How does a small protein take hold of a surface where oily and charged side chains lie side by side? Burying the oily ones releases water, but covering a charge or a backbone amide is costly unless a new partner takes the water's place. That is the problem at this site on an archaeal lipoate–protein ligase, approached here with a 92-residue minibinder. None of these binders has been made or assayed, so every structure and every effect on binding is a prediction.

The target sequence: MTRSGSVKVPDGKLVEVTLTGDERIESARVTGDFFLEPPEARAELEAALEGKPLDVDREALVEAIEAVDAQFIGFDADHLAEATMEAIA

The starting binder: MSKEELLKLAKAILDKLMDFKKEKVRKELGLSPGDPLPMMSITIEDIEEFAEEQKDNPEMVEDLKIFKKLYKKKGPKFLNELFKAYVEELNQ

Computed backbone of the complex, before any changes:
């Protein structure tokens, strides 16, 4: 089953998460008009979401996202965690 | 550089530089304009290519000279500072 959630950042742009899984996030894709430095960090960011149980809390997501060694340009870990929480809900 | 000056530079350059990079990635991946993009990064090569594309735009040329000078001085951290200032102002 595919689930999605999105969060609008203050400038009107969207961070969107699309994920699959029944008990755990099996795959996650993050999209949006945003940038992440360096490019390898995208896979690490998506891997930080993958494997999480569907009852994960928001703070655990924020911690996992912030552990990715990357510069987030135009969004932050709270935005991505909120979009993920919406996708799970 | 003051927060106000950073914000003016961010508004002048970042949206267009990001649009330039999005278009470049679409062409590299063969995507249509409506297709979702992966998250991306900006490199010094992207900045130099964008500056060459804008060489006939006098307003942009001046802003890009300032941007490149600061990027050379501070490195990739300058871009991060610029985004942080821009996002913080929008959250007010």
């Amino acid at each position: 089953m595919t689930r999605s959630g999105s969060v609008k950042v203050p400038d009107g742009k969207l961070v969107e998460v699309t994920l699959t899984g029944d008990e755990r996030i099996e795959s996650a894709r993050v999209t949006g008009d945003f940038f992440l430095e360096p490019p390898e960090a995208r896979a690490e960011l998506e891997a930080a979401l993958e494997g999480k149980p569907l009852d994960v809390d928001r703070e655990a997501l924020v911690e996992a996202i912030e552990a990715v060694d990357a510069q987030f340009i135009g969004f932050d870990a709270d935005h991505l965690a909120e979009a993920t929480m919406e996708a799970i809900a | 550089m003051s927060k106000e000056e950073l914000l003016k530079l961010a508004k002048a350059i970042l949206d267009k530089l990001m649009d330039f990079k999005k278009e470049k990635v679409r062409k590299e991946l063969g995507l249509s304009p409506g297709d979702p993009l992966p998250m991306m990064s900006i490199t010094i090569e992207d900045i130099e290519e964008f500056a060459e594309e804008q060489k006939d735009n006098p307003e942009m040329v001046e802003d890009l000279k300032i941007f490149k000078k600061l990027y050379k001085k501070k490195g990739p951290k300058f871009l991060n500072e610029l985004f942080k200032a821009y996002v913080e102002e929008l959250n007010q």

What does p.Met39Tyr do, placing an aromatic ring in a binder loop? The original methionine has no contacts to speak of, because the starting design cannot be placed reliably on the target. Predicted affinity is lower with tyrosine. The placement stays uncertain, so no structural reason can be given, and the starting sequence remains the working design.

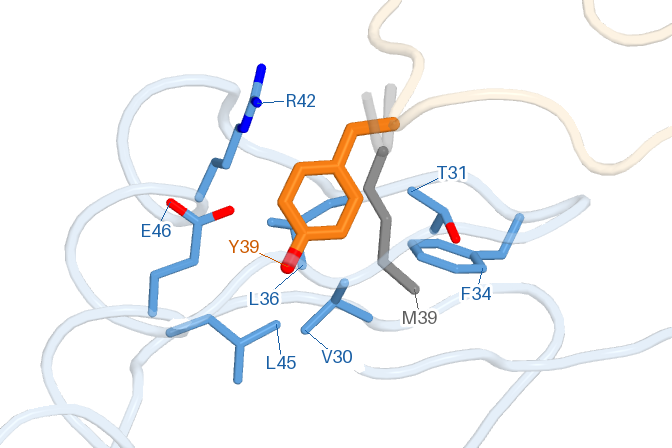
The p.Met39Tyr site near target Val30, Phe34, Leu36 and Arg42, with the old side chain gray, the new one orange and target residues blue. In every panel, a dashed line is a polar contact in that particular model; some don't hold up in repeat predictions, and the text doesn't count them.

What about p.Lys22Arg in the binder's first helix together with p.Asn80Lys in its fourth? Neither old residue has a dependable contact. The modelled interaction gets much stronger, and this variant becomes the working design. Arg22 forms a salt bridge with target Asp33 and rests against target Phe35, despite the nearby positive charge of target Lys13. Lys80 pairs with target Asp69 and touches Ala70 beside it. Two separate charge pairs plausibly fix the binder's orientation, though the credit cannot be divided between them.

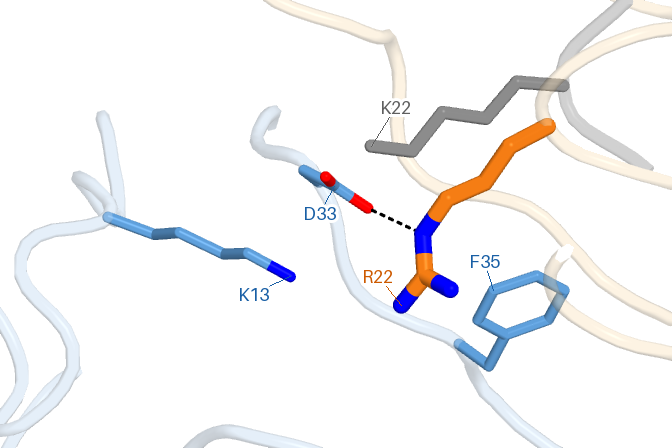
The p.Lys22Arg mutation with target Lys13, Asp33 and Phe35.

How does p.Met39Leu fare? Binder Met39 now lies against target Val30, Phe34, Leu36 and Phe75, and shares a backbone hydrogen bond with target Gly32. The mutation is expected to enhance affinity and is carried forward. Leucine contacts target Val30, Phe34, Phe35 and Leu36, and its backbone bonds to target Arg42. It probably suits this oily hollow because it is as nonpolar as methionine but has less flexibility to lose.

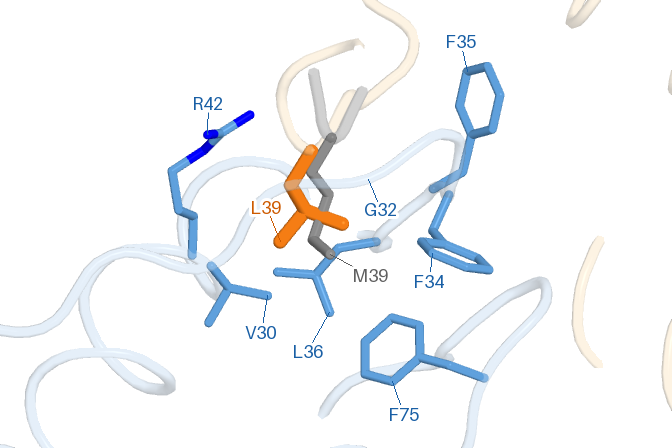
The p.Met39Leu mutation among target Val30, Phe34, Phe35, Leu36, Arg42 and Phe75.

What happens when p.Leu39Glu puts a charge where leucine meets those four nonpolar target residues? Predicted affinity is far lower. The glutamate forms salt bridges with target Arg29 and Arg42, and the binder gains contacts with target Gln71 and Ile73. However, of leucine's oily partners only Phe34 remains, and binder Arg22 no longer packs against target Asp33. The new charge pairs apparently cannot repay the lost hydrophobic burial.

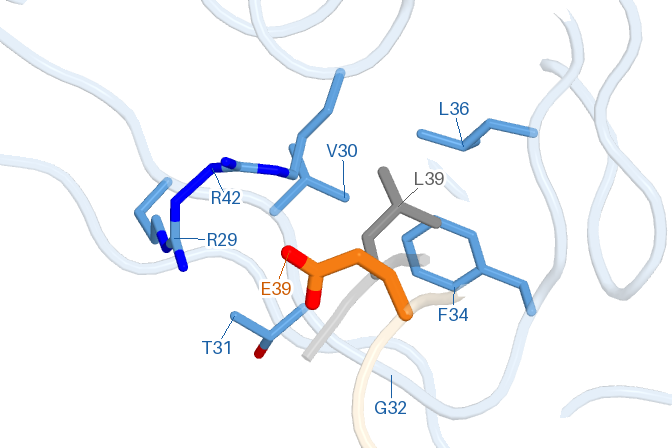
The p.Leu39Glu mutation with target Arg29, Val30, Phe34, Leu36 and Arg42.

What follows from combining p.Arg22Tyr and p.Val87Thr? Binder Arg22 engages target Asp33 and Phe35, while Val87, in the fourth helix, leans on target Ile73. This variant is far inferior by the score. Tyrosine reaches Asp33 but offers no salt bridge, threonine only grazes target Gln71 and Ile73, and binder Met40 loses its contact with Asp33. Either the missing charge or a hydroxyl facing an oily partner could be responsible.

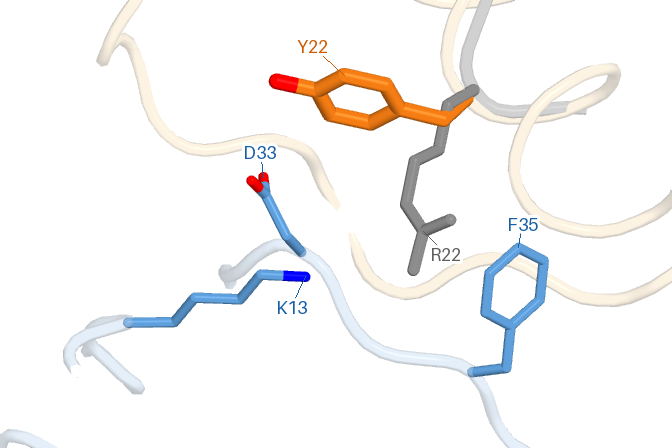
The p.Arg22Tyr mutation with target Lys13, Asp33 and Phe35.

Where does p.Met18Val lead? This methionine projects from the binder's first helix onto target Phe35. The modelled interaction gets weaker. Valine still touches the ring, but binder Arg22 no longer does. A short, β-branched side chain may support the cluster around Phe35 less well, and it is also less suited to a helix.

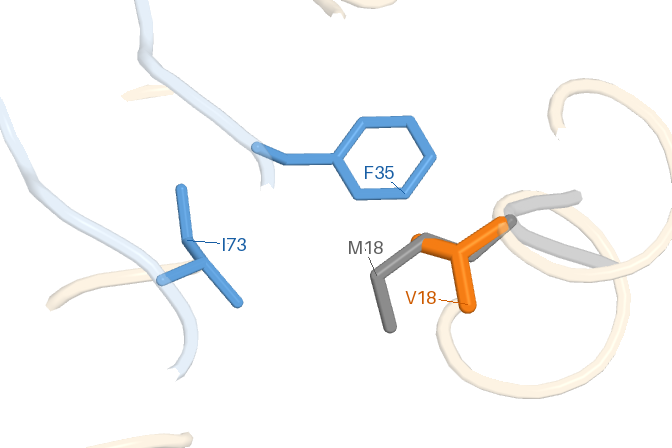
The p.Met18Val mutation with target Phe35 and Ile73.

What is the effect of p.Met40Ala? In the binder loop, Met40 makes backbone hydrogen bonds with target Phe34 and Leu36, pairing like a β-strand, while its side chain covers target Asp33 and Phe35. The mutation is expected to reduce affinity sharply. Alanine keeps the backbone bonds and touches Phe35, but does not reach Asp33. The long side chain therefore seems to supply packing that backbone pairing cannot replace.

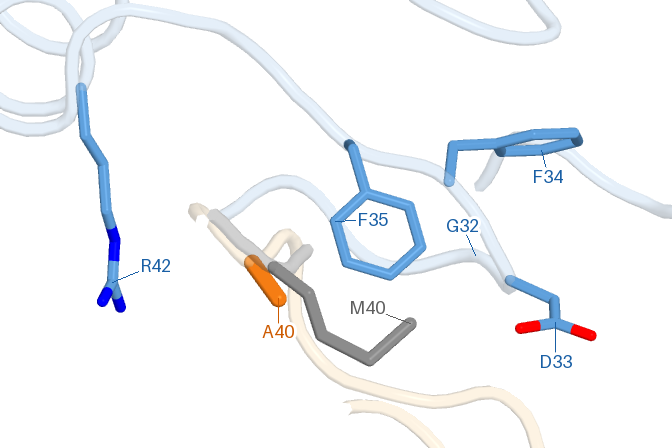
The p.Met40Ala mutation with target Gly32, Asp33, Phe34, Phe35 and Arg42.

What difference does one hydroxyl make in p.Phe83Tyr? The phenylalanine, in the binder's fourth helix, sits against target Glu37 and Ile73. Predicted affinity falls steeply. Tyrosine keeps only Ile73, and the disturbance spreads: binder Arg22 trades its salt bridge for a hydrogen bond to the backbone of target Asp33, binder Leu39 leaves target Phe35, and binder Val87 leaves Ile73. Accommodating the hydroxyl seems to shift the whole binder.

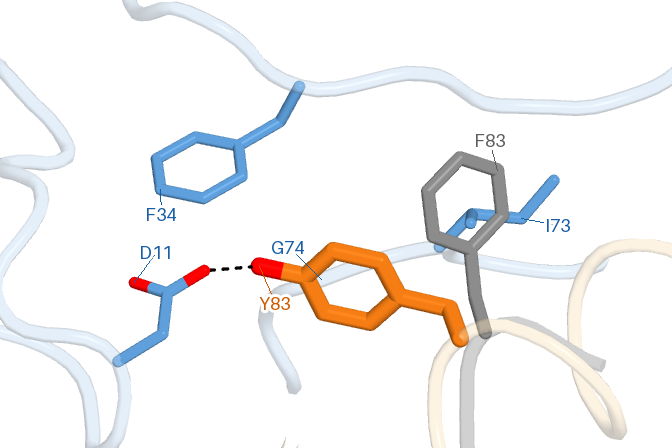
The p.Phe83Tyr mutation with target Asp11, Phe34, Ile73 and Gly74, the old binder laid onto the new pose.

How do p.Ile42Val and p.Lys84Met perform together? Binder Ile42, in the loop, rests on target Phe35 and bonds through its backbone to target Glu37, while binder Lys84 just brushes target Gln71. The pair is inferior by the score. Valine keeps both of isoleucine's interactions and methionine settles against Gln71, so the contacts do not explain the decline, and neither mutation can be singled out.

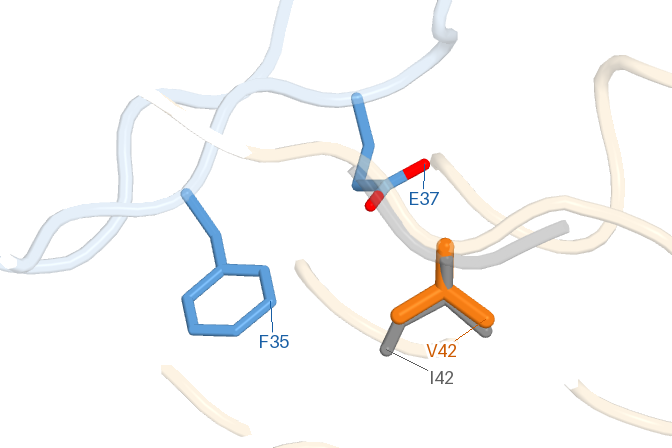
The p.Ile42Val mutation with target Phe35 and Glu37.

What comes of pairing p.Arg22Tyr with p.Leu39Ile? The arginine holds target Asp33 and Phe35, and the leucine occupies the hollow by target Val30, Phe34 and Leu36. The modelled interaction gets much weaker. Tyrosine again lacks the salt bridge. Isoleucine touches target Val30, Thr31, Phe35, Leu36 and Phe75, but misses Phe34. Tyr22 has now appeared in two heavily penalized variants, which makes it a suspect, although isoleucine's different branching may also contribute.

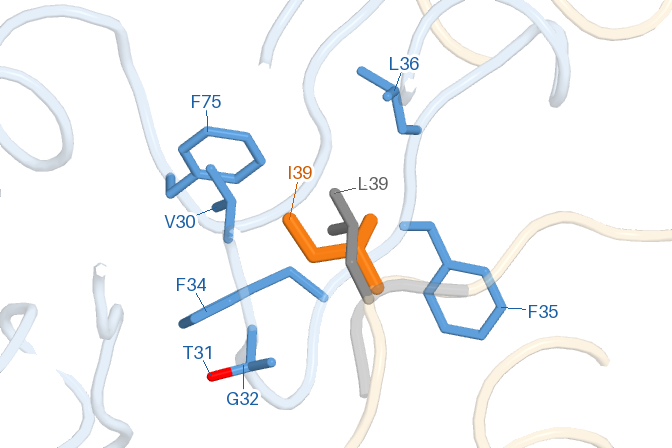
The p.Leu39Ile mutation among target Val30, Thr31, Phe34, Phe35, Leu36 and Phe75.

And what of p.Ile42Tyr alone, where the binder's isoleucine meets target Phe35 and Glu37? This mutation is expected to reduce affinity greatly. Tyrosine retains the Phe35 contact and the backbone bond to Glu37, so the contacts leave the loss unexplained. A bulky ring may simply fit less comfortably here than isoleucine.

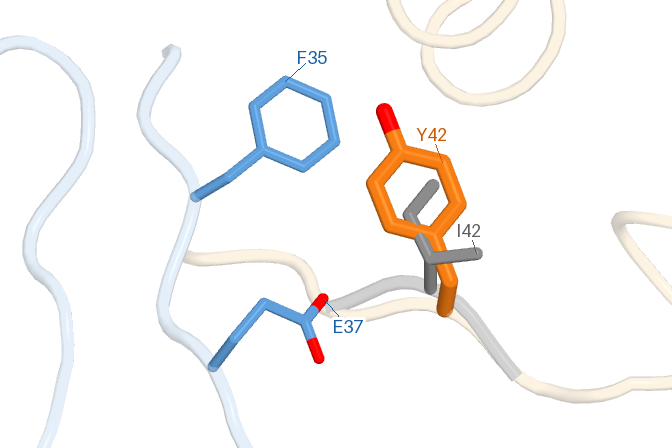
The p.Ile42Tyr mutation with target Phe35 and Glu37.

What if neighboring loop residues change at once, through p.Ser41Met and p.Ile42Ala? Binder Ser41 hydrogen-bonds to the backbone of target Leu36 and touches target Pro39, while binder Ile42 covers target Phe35. Predicted affinity is much lower, and the binder can no longer be positioned with confidence. Added bulk at 41, lost packing at 42, or both could unsettle the loop.

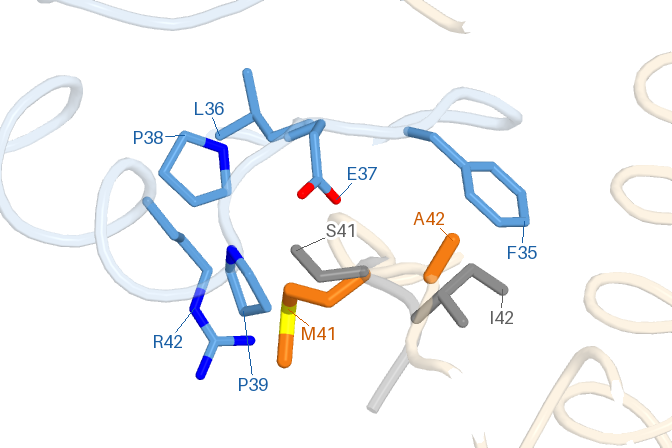
The p.Ser41Met and p.Ile42Ala mutations with target Phe35, Leu36, Glu37, Pro38, Pro39 and Arg42.

How does the similarly sized replacement p.Met40Leu compare with a methionine that spans target Asp33 and Phe35? The modelled interaction gets weaker. Like alanine, leucine keeps the backbone pairing and Phe35 but loses Asp33. Binder Leu37 also leaves Asp33, and binder Leu39 loses its bond to target Arg42. Methionine's slender, unbranched chain probably fits best, with leucine's bulk a partial substitute.

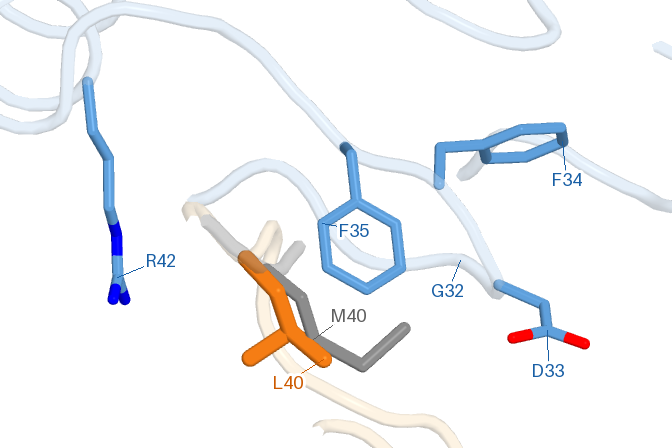
The p.Met40Leu mutation with target Gly32, Asp33, Phe34, Phe35 and Arg42.

What does p.Ser41Ala reveal about the binder serine that bonds to the backbone of target Leu36? Predicted affinity is essentially unchanged, and the working design keeps serine. Alanine gives up the hydrogen bond but nestles against target Leu36 and Pro39. The hydroxyl appears dispensable, perhaps because its bond only replaces one made with water.

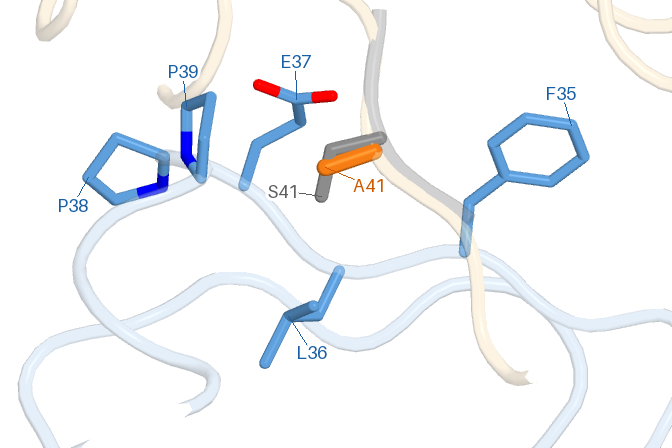
The p.Ser41Ala mutation with target Phe35, Leu36, Glu37, Pro38 and Pro39.

What does p.Arg22Gln do to a binder position that pairs with target Asp33 while lying near target Lys13? The mutation is expected to reduce affinity. Glutamine keeps the contact with target Phe35 and removes the like-charge encounter with Lys13, but it loses Asp33. As the tyrosine variants also suggest, the salt bridge seems worth more than the repulsion costs.

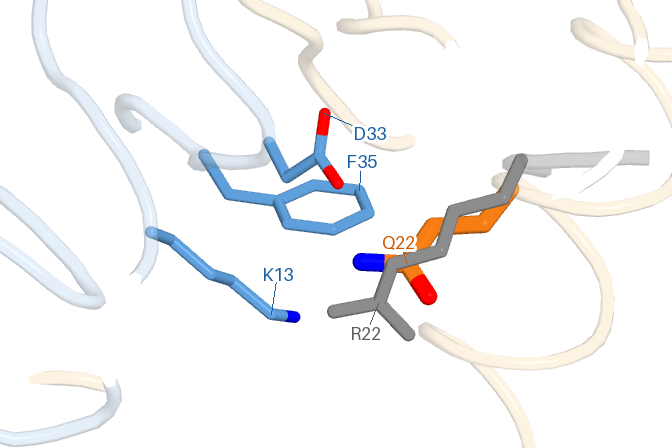
The p.Arg22Gln mutation with target Lys13, Asp33 and Phe35.

How does the loop respond to p.Leu39Thr with p.Ser41Gly? The leucine fills the target's oily hollow, and the serine meets target Leu36 and Pro39. By the score, this variant is greatly inferior. Threonine hydrogen-bonds to the backbone of target Val30 and touches target Phe34, Leu36 and Arg42, while glycine makes only glancing contact. Binder Ile42 also loses its bond to target Glu37. A less well filled hollow and a floppier loop are both plausible causes.

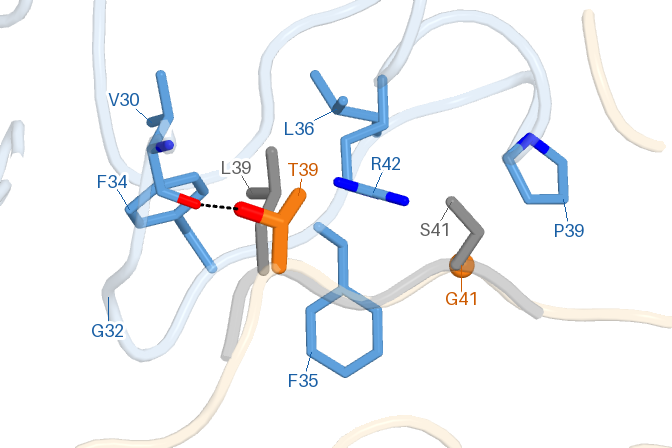
The p.Leu39Thr and p.Ser41Gly mutations with target Val30, Phe34, Phe35, Leu36, Pro39 and Arg42.

What about p.Leu37Tyr, earlier in the same loop? Binder Leu37 makes a backbone hydrogen bond with target Gly32 and touches target Asp33. Predicted affinity is higher, and the mutation joins the working design. Tyrosine keeps both interactions and also packs against Gly32, where the absence of a side chain may leave room for a ring. Binder Pro36 now meets target Thr31 and Gly32, and binder Leu39 gains a backbone bond with target Val30. This closer seating apparently outweighs the loss of two contacts, Leu39 with target Arg42 and binder Met40 with Asp33.

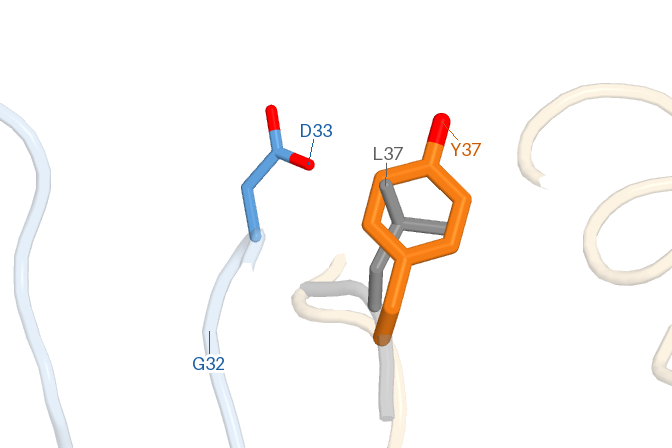
The p.Leu37Tyr mutation with target Gly32 and Asp33.

What happens with p.Gln54Glu in the binder's second helix, where glutamine has no lasting contact with the target? The modelled interaction stays about the same, and the mutation is not kept. Glutamate makes no lasting contact either, so its charge presumably has little to act on.

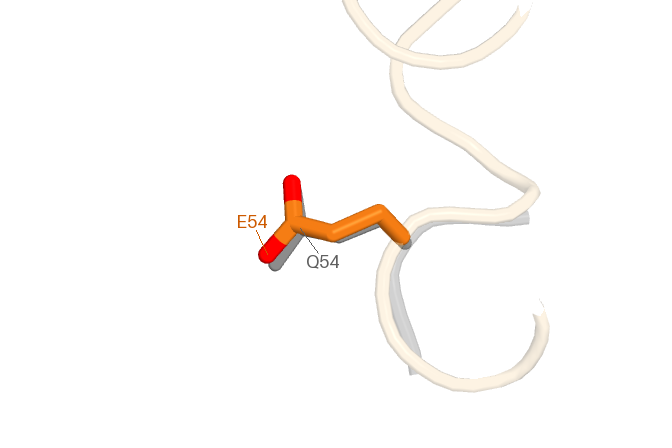
The p.Gln54Glu mutation, with no target residue close enough to be drawn.

And how do p.Leu17Val and p.Leu79Ile fare as a pair? Binder Leu17, in the first helix, has no regular target partner, while Leu79, in the fourth, lies against target Glu37. Together they are expected to enhance affinity, and both are kept. Valine remains off the interface and isoleucine still touches Glu37, but binder Lys80 gains target Gln71 and binder Tyr86 gains target Ile73. Subtle repacking may seat the fourth helix better, though neither mutation can claim that alone.

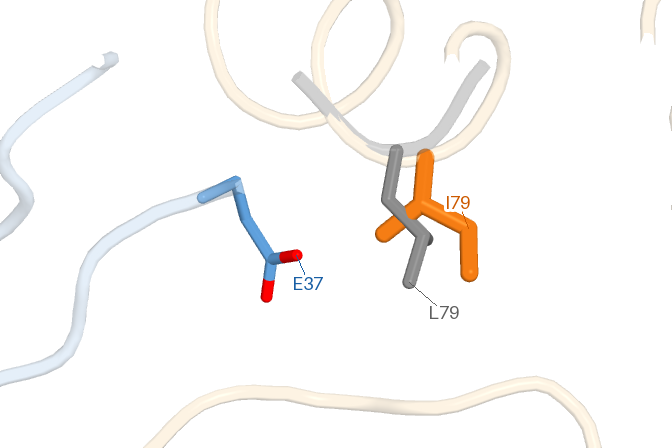
The p.Leu79Ile mutation with target Glu37.

This variant is the best overall, carrying p.Leu17Val, p.Lys22Arg, p.Leu37Tyr, p.Met39Leu, p.Leu79Ile and p.Asn80Lys. Its predicted affinity is far higher than that of the start, and its interface is modelled with confidence.

The final binder: MSKEELLKLAKAILDKVMDFKREKVRKELGLSPGDPYPLMSITIEDIEEFAEEQKDNPEMVEDLKIFKKLYKKKGPKFIKELFKAYVEELNQ

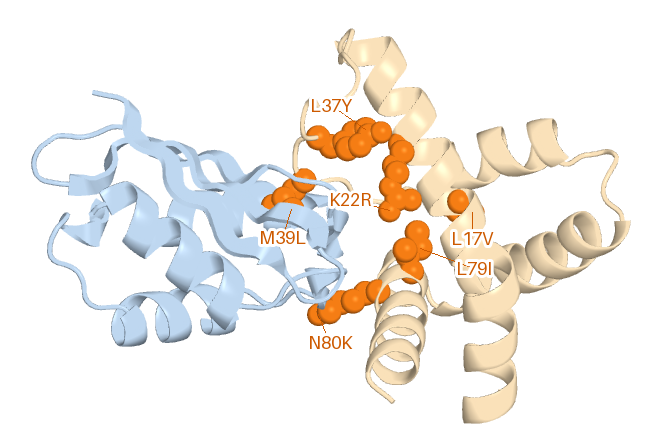
The whole final complex, with the target pale blue, the binder pale orange and the side chains that differ from the start as orange spheres.

So what does this target want from a binder? The predictions favor a loop that pairs its backbone with target Gly32, Phe34 and Leu36 and presents well-fitted side chains: tyrosine at binder position 37, leucine at 39 for the oily hollow, methionine at 40, a small serine or alanine at 41, and isoleucine at 42. Target Phe35 is best surrounded by the binder's Met18, Lys21, Arg22, Met40 and Ile42. The favored design also has positive charges at binder positions 22 and 80, facing target Asp33 and Asp69, and covers target Ile73 with binder Phe83, Tyr86 and Val87.

The predictions argue against an acid at binder position 39, a neutral residue at 22, a shorter side chain at 18 or 40, and tyrosine at 42 or 83. Here, added salt bridges or hydrogen bonds are not expected to make up for disturbed hydrophobic packing.